# Mutations at an antibody interface with a DUF433 protein

An arginine stands at the end of a helix in the target, a bacterial DUF433 domain-containing protein, between a leucine-rich surface and a polar C-terminal tail. An antibody Fv directed at this site was varied stepwise, each mutant being built on the best design so far, termed the working design. All structures and effects described here were computed, and none was checked by experiment.

Target: MITLEHSPVHSDPERLGGTLVFRGSRVPAQTLLDYLQDGYDLDGFLKEFPSVARSDAEEFLRLARSSDRG

Starting Fv: VH: EVQLVQSGAEVKKPGASVKVSCKASGYSSTLSSAHWVRQAPGQGLEWIGYIHSRLRVSTYRRKFQGRVTMTADTSTSTVYMELSSLRSEDTAVYYCARVDDSVDTLGYWGQGTLVTVSS VL: DVQVTQSPSSLSASVGDRVTITCRSSQSVDDPDTGNLLSWYLHKPGKAPQLLIYEISNRASGVPDRFSGSGSGTDFTLTISSLQPEDFATYYCQQMYGVLPTFGQGTKVEIK

The predicted pose of the binder on its target:
Amino acid sequence: MITLEHSPVHSDPERLGGTLVFRGSRVPAQTLLDYLQDGYDLDGFLKEFPSVARSDAEEFLRLARSSDRG
Amino acid sequence: EVQLVQSGAEVKKPGASVKVSCKASGYSSTLSSAHWVRQAPGQGLEWIGYIHSRLRVSTYRRKFQGRVTMTADTSTSTVYMELSSLRSEDTAVYYCARVDDSVDTLGYWGQGTLVTVSS
Amino acid sequence: DVQVTQSPSSLSASVGDRVTITCRSSQSVDDPDTGNLLSWYLHKPGKAPQLLIYEISNRASGVPDRFSGSGSGTDFTLTISSLQPEDFATYYCQQMYGVLPTFGQGTKVEIK
């Protein structure tokens, strides 16, 4: 569970399983990972999802790389 | 120091499924993320996928999409990889791996699990 | 998809030789926004892969100084300055893009 007050993501109460979405949006964090696998860079993703702040996407990727962060 | 201990070797028939476990020990029990990598005989290392249970994300290499599922049990510091519809080409040593946060890449590896798929 | 290509696929060398392995990626490592990272691993039969070099040129803990990494952009090199008997193994470059590692196909270093 993400417990940081300034988390770039939070649970979407309208989705089953507690899907995490980017702060201030309904865009799933999973969508960023799917786009990167499909060959988009961060700029390409943000152009498609303008409701996502760049800083939130960057912080999410930093957290996702970390194995020891709670 | 992180030690990753995997479940033992498996022999399976084509069409079956296998579930390999990977448990962290000698370290904080919060194993929330892992990568899985395999090596088939005579082949190189092949990334299969990734799970981060705290962030509730997973990503699988396209060739495995639909056949692989990764799960985690944080209460036991264990991650799992299940591969279904097994084929002889899936015969390989399967490794779990964890990012070493001091170097930001895969620095901790399990001992490997041999999965043999034969009729 | 990120593609990572190594050269050569294999080589034969003697103890004491200088060995050079190259790696080319389809995605530039210099993109700081995605945490793009280039690493090198050693893999021997029956053992787990071992990290040698991270962030292009940094040796992992315990790795001898005969191993060095260099490069930028899409082109990278692992060099073993004086090959030792324990260095006969398969070497992999690996690019981490976001959270997505891609391994090169490997370079097998064999005794001549």

Numbering is sequential along each chain. Antibody residues are marked heavy or light; all others, including that arginine, Arg65, belong to the target.

## 1. Heavy Y50A/D101N

Heavy Y50A/D101N was predicted to leave the antibody far less able to bind. Heavy Tyr50 had hydrogen-bonded to the Ala64 backbone, while heavy Asp101 had lain against Ser66 and hydrogen-bonded to Ser67. The mutant could not be placed reliably, and the two effects could not be separated.

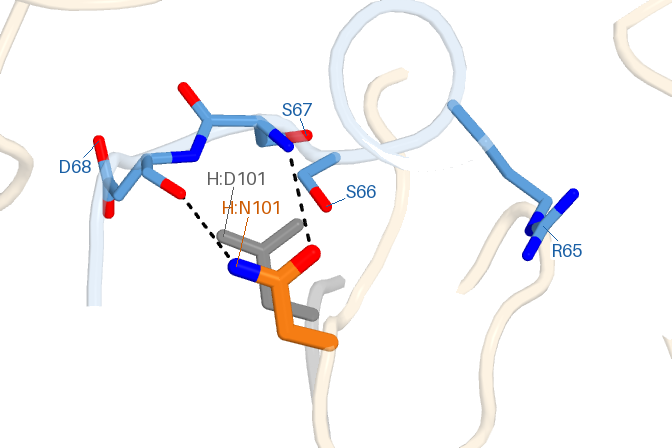
Heavy D101N is shown with the old side chain gray, the new one orange and target Arg65 to Asp68 blue. Only one of the repeated predictions is pictured each time, with dashes for its possible hydrogen bonds; the discussion ignores those that don't recur across predictions.

## 2. Heavy Y50N/H52T and light T34I/Y97N

Heavy Y50N/H52T with light T34I/Y97N was expected to bind far more weakly than the working design. Both heavy residues had contacted Ala64, light Thr34 had met Leu42 and Arg65, and light Tyr97 had covered Leu36. No dependable complex emerged, perhaps because several aromatic rings were removed together.

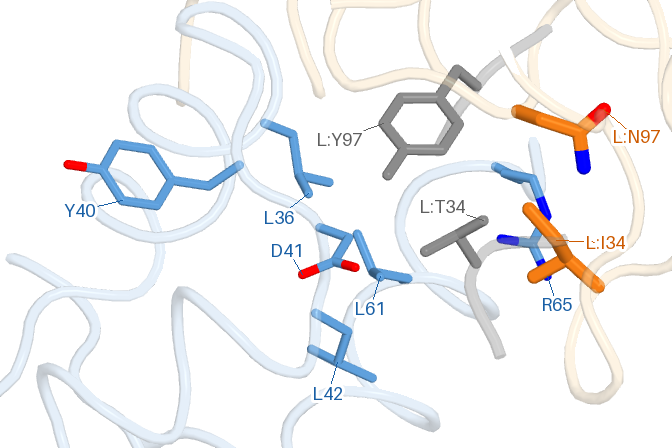
Light T34I/Y97N is overlaid on the earlier pose near target Leu36, Leu42 and Arg65.

## 3. Light G98Y

With light G98Y introduced, predicted affinity rose, and the mutant became the working design. The glycine in CDR-L3 had only grazed Leu36 and Arg65. Tyrosine packed against Leu36, Leu42 and Leu61 and hydrogen-bonded to the Leu42 backbone, while light Tyr97 gained a bond to the Tyr40 backbone. Covering the hydrophobic leucines with a ring probably supplied the benefit.

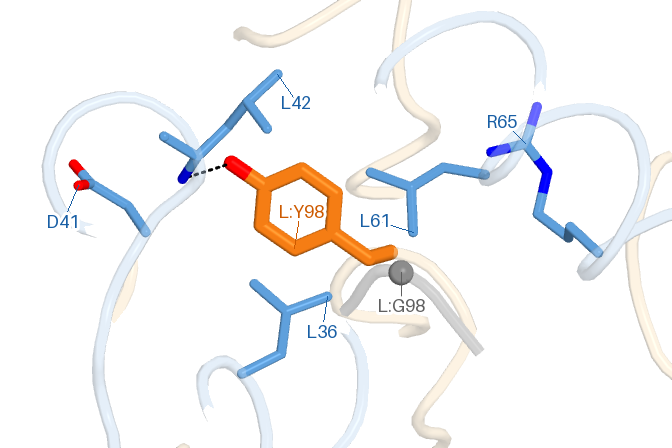
Light G98Y is shown with target Leu36, Leu42 and Leu61.

## 4. Heavy S33T/Y50L and light T34F/L100K

The modelled affinity conferred by heavy S33T/Y50L with light T34F/L100K roughly equalled that of the working design, which was retained. Heavy Leu50 lost the hydrogen bond to Ala64, light Lys100 left Leu36 and Gln37, and heavy Thr33 remained peripheral. Light Phe34 traded a backbone bond for packing against Leu61 and Arg65, possibly offsetting the losses.

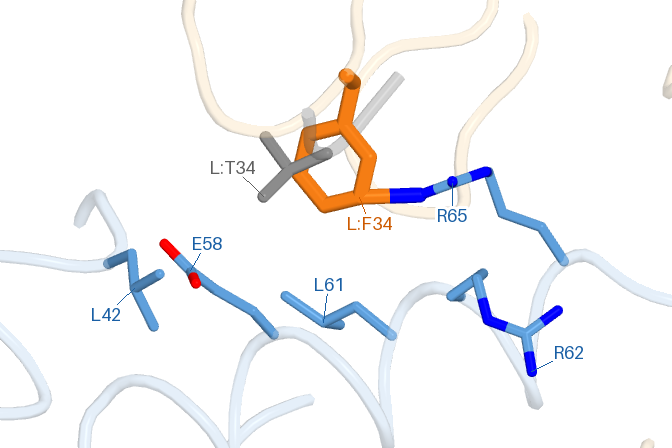
Light T34F is shown with target Leu42, Leu61 and Arg65.

## 5. Heavy S58N/D104I and light Y97F/Y98F

Heavy S58N/D104I with light Y97F/Y98F was predicted to leave the antibody less able to bind. Heavy Asn58 kept the backbone bond to Gln30, and heavy Ile104 rested against Arg65. Both phenylalanines contacted Leu36, but the bonds to the Tyr40 and Leu42 backbones disappeared, suggesting that the tyrosine hydroxyls had been useful.

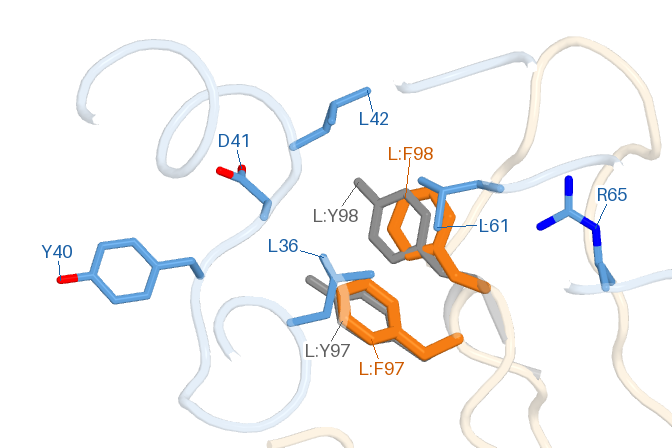
Light Y97F/Y98F is shown with target Leu36, Tyr40, Leu42 and Leu61.

## 6. Light L37S

Light L37S was expected to bind about on par with the working design and was not adopted. In CDR-L1, serine hydrogen-bonded to Arg65, which leucine had scarcely reached, and heavy Asp104 gained a salt bridge to the same arginine. Light Tyr98 lost its packing against Leu42, which may have cancelled these gains.

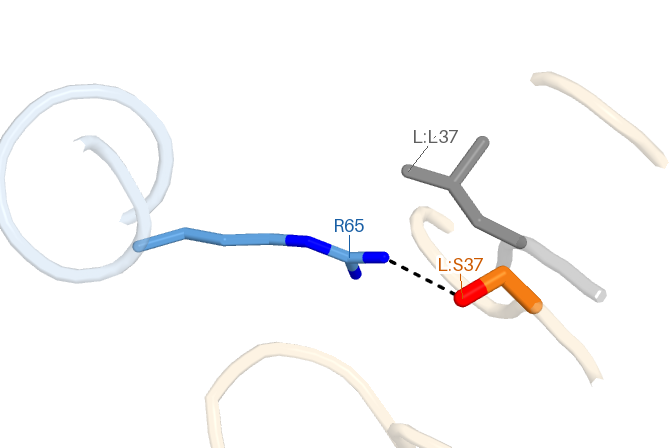
Light L37S is shown with target Arg65.

## 7. Heavy S32Y/S58R/D104N and light L37S

With heavy S32Y/S58R/D104N and light L37S introduced, computed affinity rose, and all four mutations were carried forward. Heavy Tyr32, in CDR-H1, replaced a hydrogen bond to Asp68 with packing, and heavy Arg58 preserved the backbone bond to Gln30. Heavy Asn104 and light Ser37 made little contact, although the light Gly35 backbone bonded to Arg65. No single mutation could be credited.

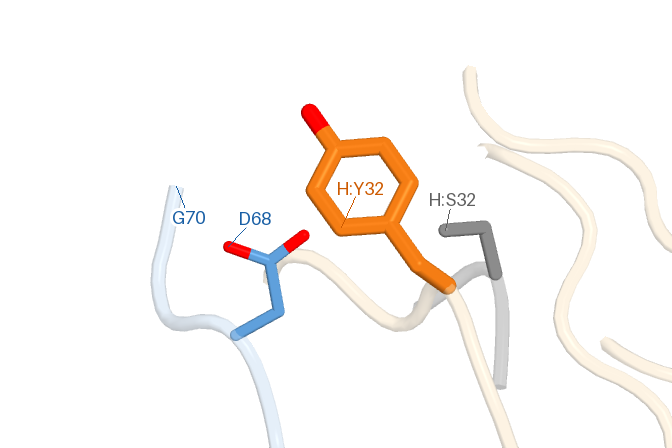
Heavy S32Y is shown with target Asp68 and Gly70.

## 8. Heavy R54H

The predicted affinity conferred by heavy R54H approximately matched that of the working design, so arginine stayed. A salt bridge to Asp68 gave way to packing against Arg69, and heavy His52 gained bonds to the target backbone. The charge pair therefore seemed replaceable.

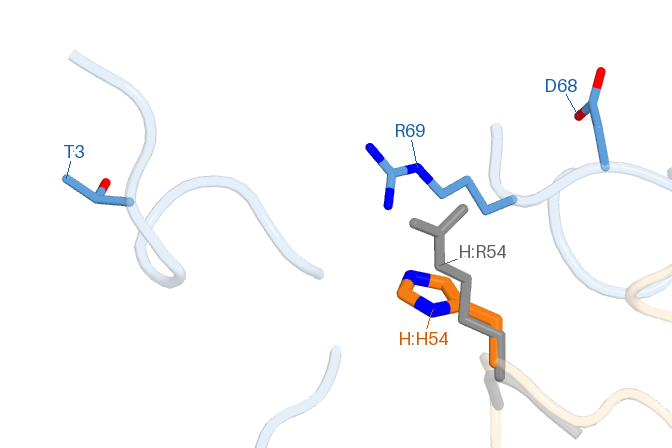
Heavy R54H is shown with target Asp68 and Arg69.

## 9. Heavy D101G and light Y97N

Heavy D101G with light Y97N was predicted to leave the antibody much less able to bind. Heavy Gly101 released Ser66 and Ser67, light Asn97 released Leu36 and Tyr40, and the antibody shifted on the target. Shorter side chains apparently loosened its hold on both the tail and the leucine surface.

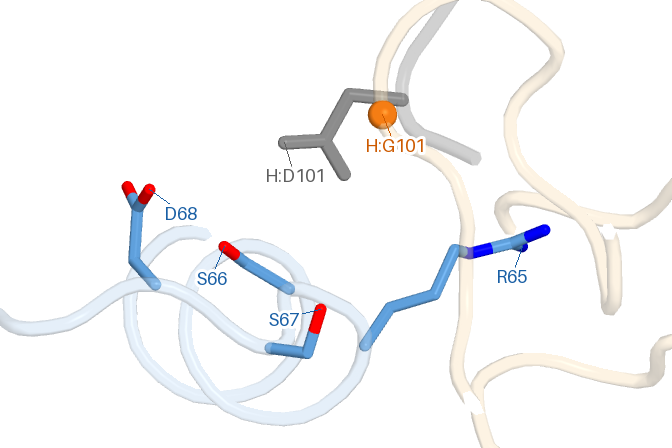
Heavy D101G is shown with target Ser66 and Ser67.

## 10. Heavy N104V and light Y97N

Heavy N104V with light Y97N was expected to bind more weakly than the working design. Light Asn97 again lost Leu36 and Tyr40, while heavy Val104, like asparagine, only brushed Arg65. The decline was smaller than in mutant 9, hinting that removing heavy Asp101 had carried its own cost.

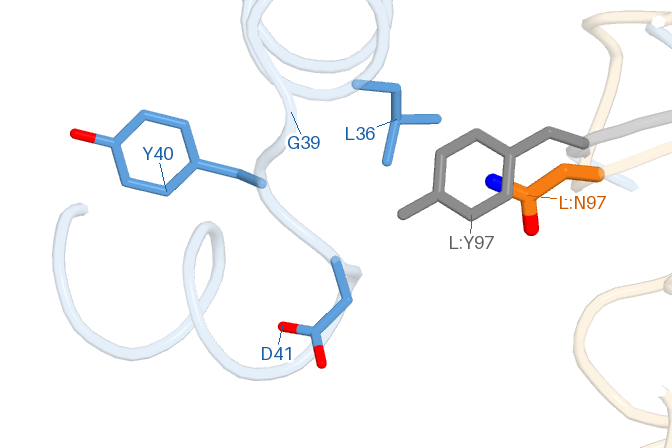
Light Y97N is shown with target Leu36 and Tyr40.

## 11. Heavy L55N/D100L

With heavy L55N/D100L introduced, modelled affinity fell sharply. Heavy Leu55, in CDR-H2, had nestled against Phe60, Leu63 and Ala64; asparagine held only Leu63, and heavy Val57 lost Ala29, Gln30 and Leu33. A polar amide probably suited this hydrophobic surface poorly. Heavy position 100 made no lasting contact in either form, though an indirect effect remained possible.

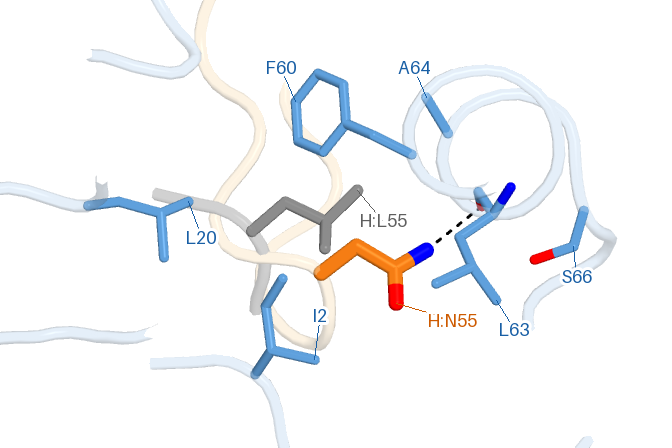
Heavy L55N is shown with target Phe60, Leu63 and Ala64.

## 12. Heavy S102G and light P101V

The computed affinity conferred by heavy S102G with light P101V exceeded that of the working design, and both were kept. Neither position steadily touched the target before or after. Nearby, heavy Asn104 and the light Met96 backbone gained hydrogen bonds to Arg65 and light Val99 reached Leu33, although some contacts lapsed, including the bond from light Tyr98 to Leu42. Adding glycine and removing proline may have let the CDR3 loops settle differently.

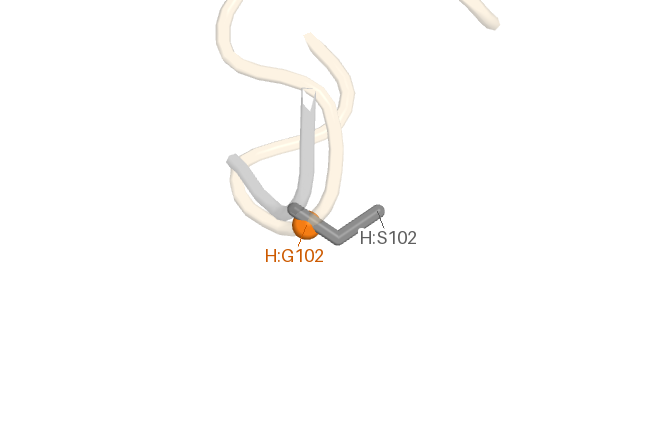
Heavy S102G is shown with no target residue near enough to draw.

## 13. Heavy S33N/D101S and light S37L/M96L

Heavy S33N/D101S with light S37L/M96L was predicted to leave the antibody less able to bind. Heavy Ser101 kept only the bond to the Ser67 backbone, although heavy Asn33 gained contacts with Ser66 and Ser67. Both light leucines lay against Arg65 without their predecessors' hydrogen bonds, and heavy Asn104 lost its bonds there too. This thinner polar network plausibly explained the decline.

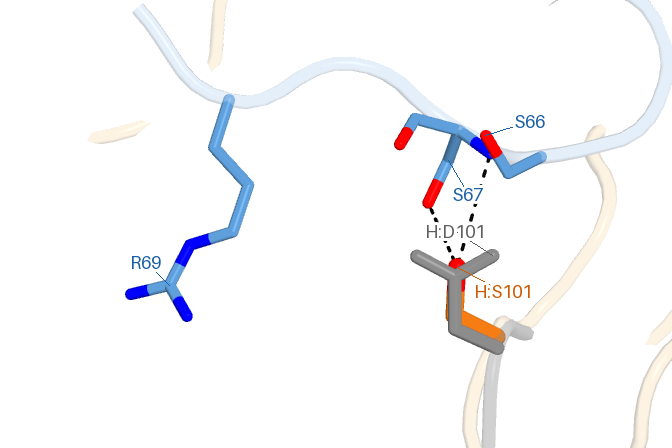
Heavy D101S is shown with target Ser66, Ser67 and Arg69.

## 14. Heavy L55R/D101K

Heavy L55R/D101K was expected to bind far more weakly than the working design. Long cationic side chains replaced the leucine against Phe60 and the aspartate bonded to Ser67. Either could have been disruptive, but no trustworthy structure was available to distinguish them.

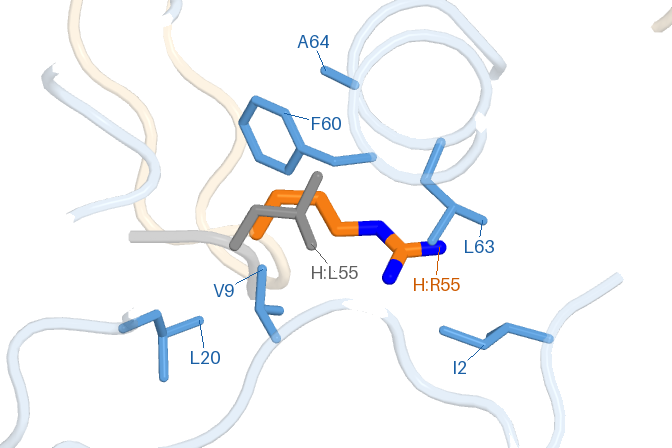
Heavy L55R is overlaid on the earlier pose near target Phe60, Leu63 and Ala64.

## 15. Heavy L31Y

With heavy L31Y introduced, predicted affinity held roughly steady, and the mutation was not kept. Neither side chain at this CDR-H1 position engaged the target consistently.

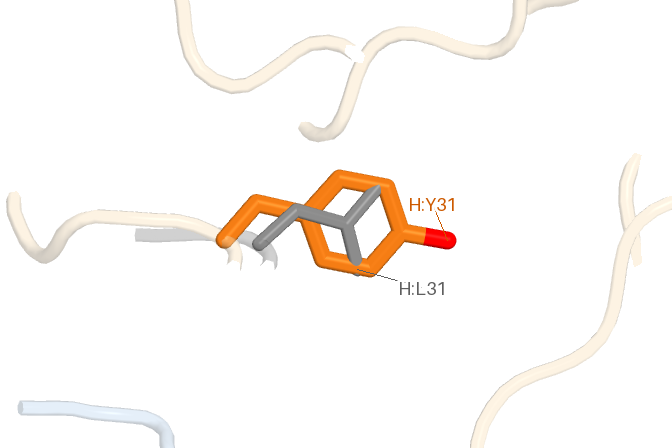
Heavy L31Y is shown with no target residue within drawing distance.

## 16. Heavy V57H

The modelled affinity conferred by heavy V57H trailed far behind that of the working design. Valine had fitted among Ala29, Gln30, Leu33 and Phe60, whereas the mutant found no convincing binding position. The larger, more polar imidazole probably could not occupy that niche.

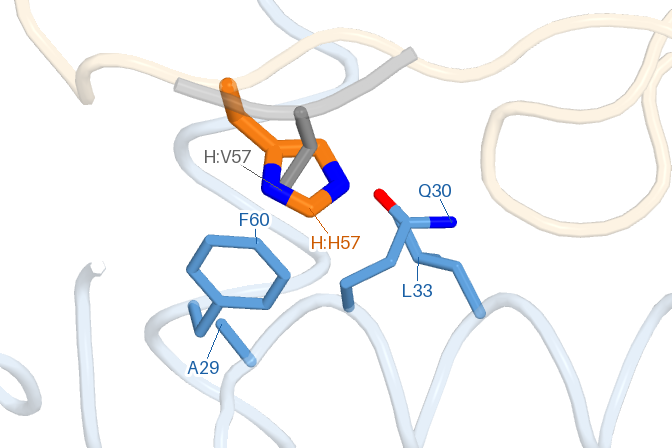
Heavy V57H is shown with target Ala29, Gln30, Leu33 and Phe60.

## 17. Heavy S29F and light L100K

Heavy S29F with light L100K was predicted to leave the antibody far less able to bind. Light Lys100 kept Gln37 but lost Leu36, heavy position 29 remained out of steady contact, and heavy Asp101 lost its packing against the tail. Because light L100K had been tolerated in mutant 4, the lysine could not safely be blamed alone.

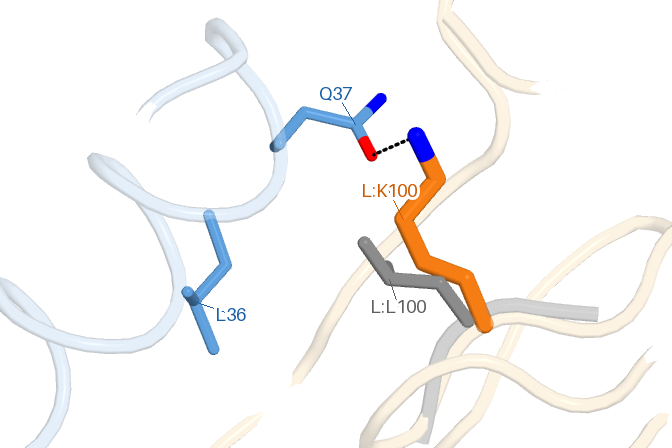
Light L100K is shown with target Leu36 and Gln37.

## What the predictions favored

Mutant 12 was the best design overall, with predicted binding far better than at the start. It carried heavy S32Y/S58R/S102G/D104N and light L37S/G98Y/P101V.

Final Fv: VH: EVQLVQSGAEVKKPGASVKVSCKASGYSSTLYSAHWVRQAPGQGLEWIGYIHSRLRVRTYRRKFQGRVTMTADTSTSTVYMELSSLRSEDTAVYYCARVDDGVNTLGYWGQGTLVTVSS VL: DVQVTQSPSSLSASVGDRVTITCRSSQSVDDPDTGNSLSWYLHKPGKAPQLLIYEISNRASGVPDRFSGSGSGTDFTLTISSLQPEDFATYYCQQMYYVLVTFGQGTKVEIK

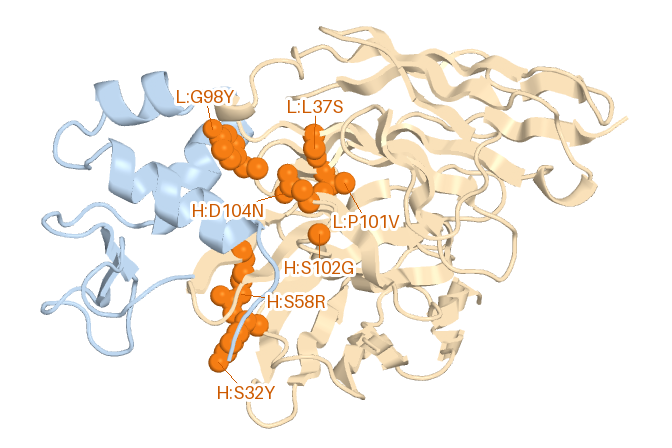
The final complex is shown with the target pale blue, the antibody pale orange and the mutated side chains as orange spheres.

The predictions favored covering two hydrophobic surfaces. Around Phe60, they preferred aliphatic side chains, with leucine at heavy 55 and compact valine at heavy 57. Around Leu36 and Leu61, they preferred tyrosines at light 97 and 98, the latter being the only gain traced to a single mutation. Leucine at light 100 was a less certain preference.

Toward the tail, they favored hydrogen-bonding partners: heavy Asp101 for Ser67, and heavy Asn104, light Ser37 and loop backbones for Arg65, although extra bonds did not always improve predicted binding. The changes to avoid, mostly inferred from combined mutations, were polar or charged residues at heavy 55 and 57, small residues at heavy 50, and replacement of heavy Asp101 or either of the CDR-L3 tyrosines.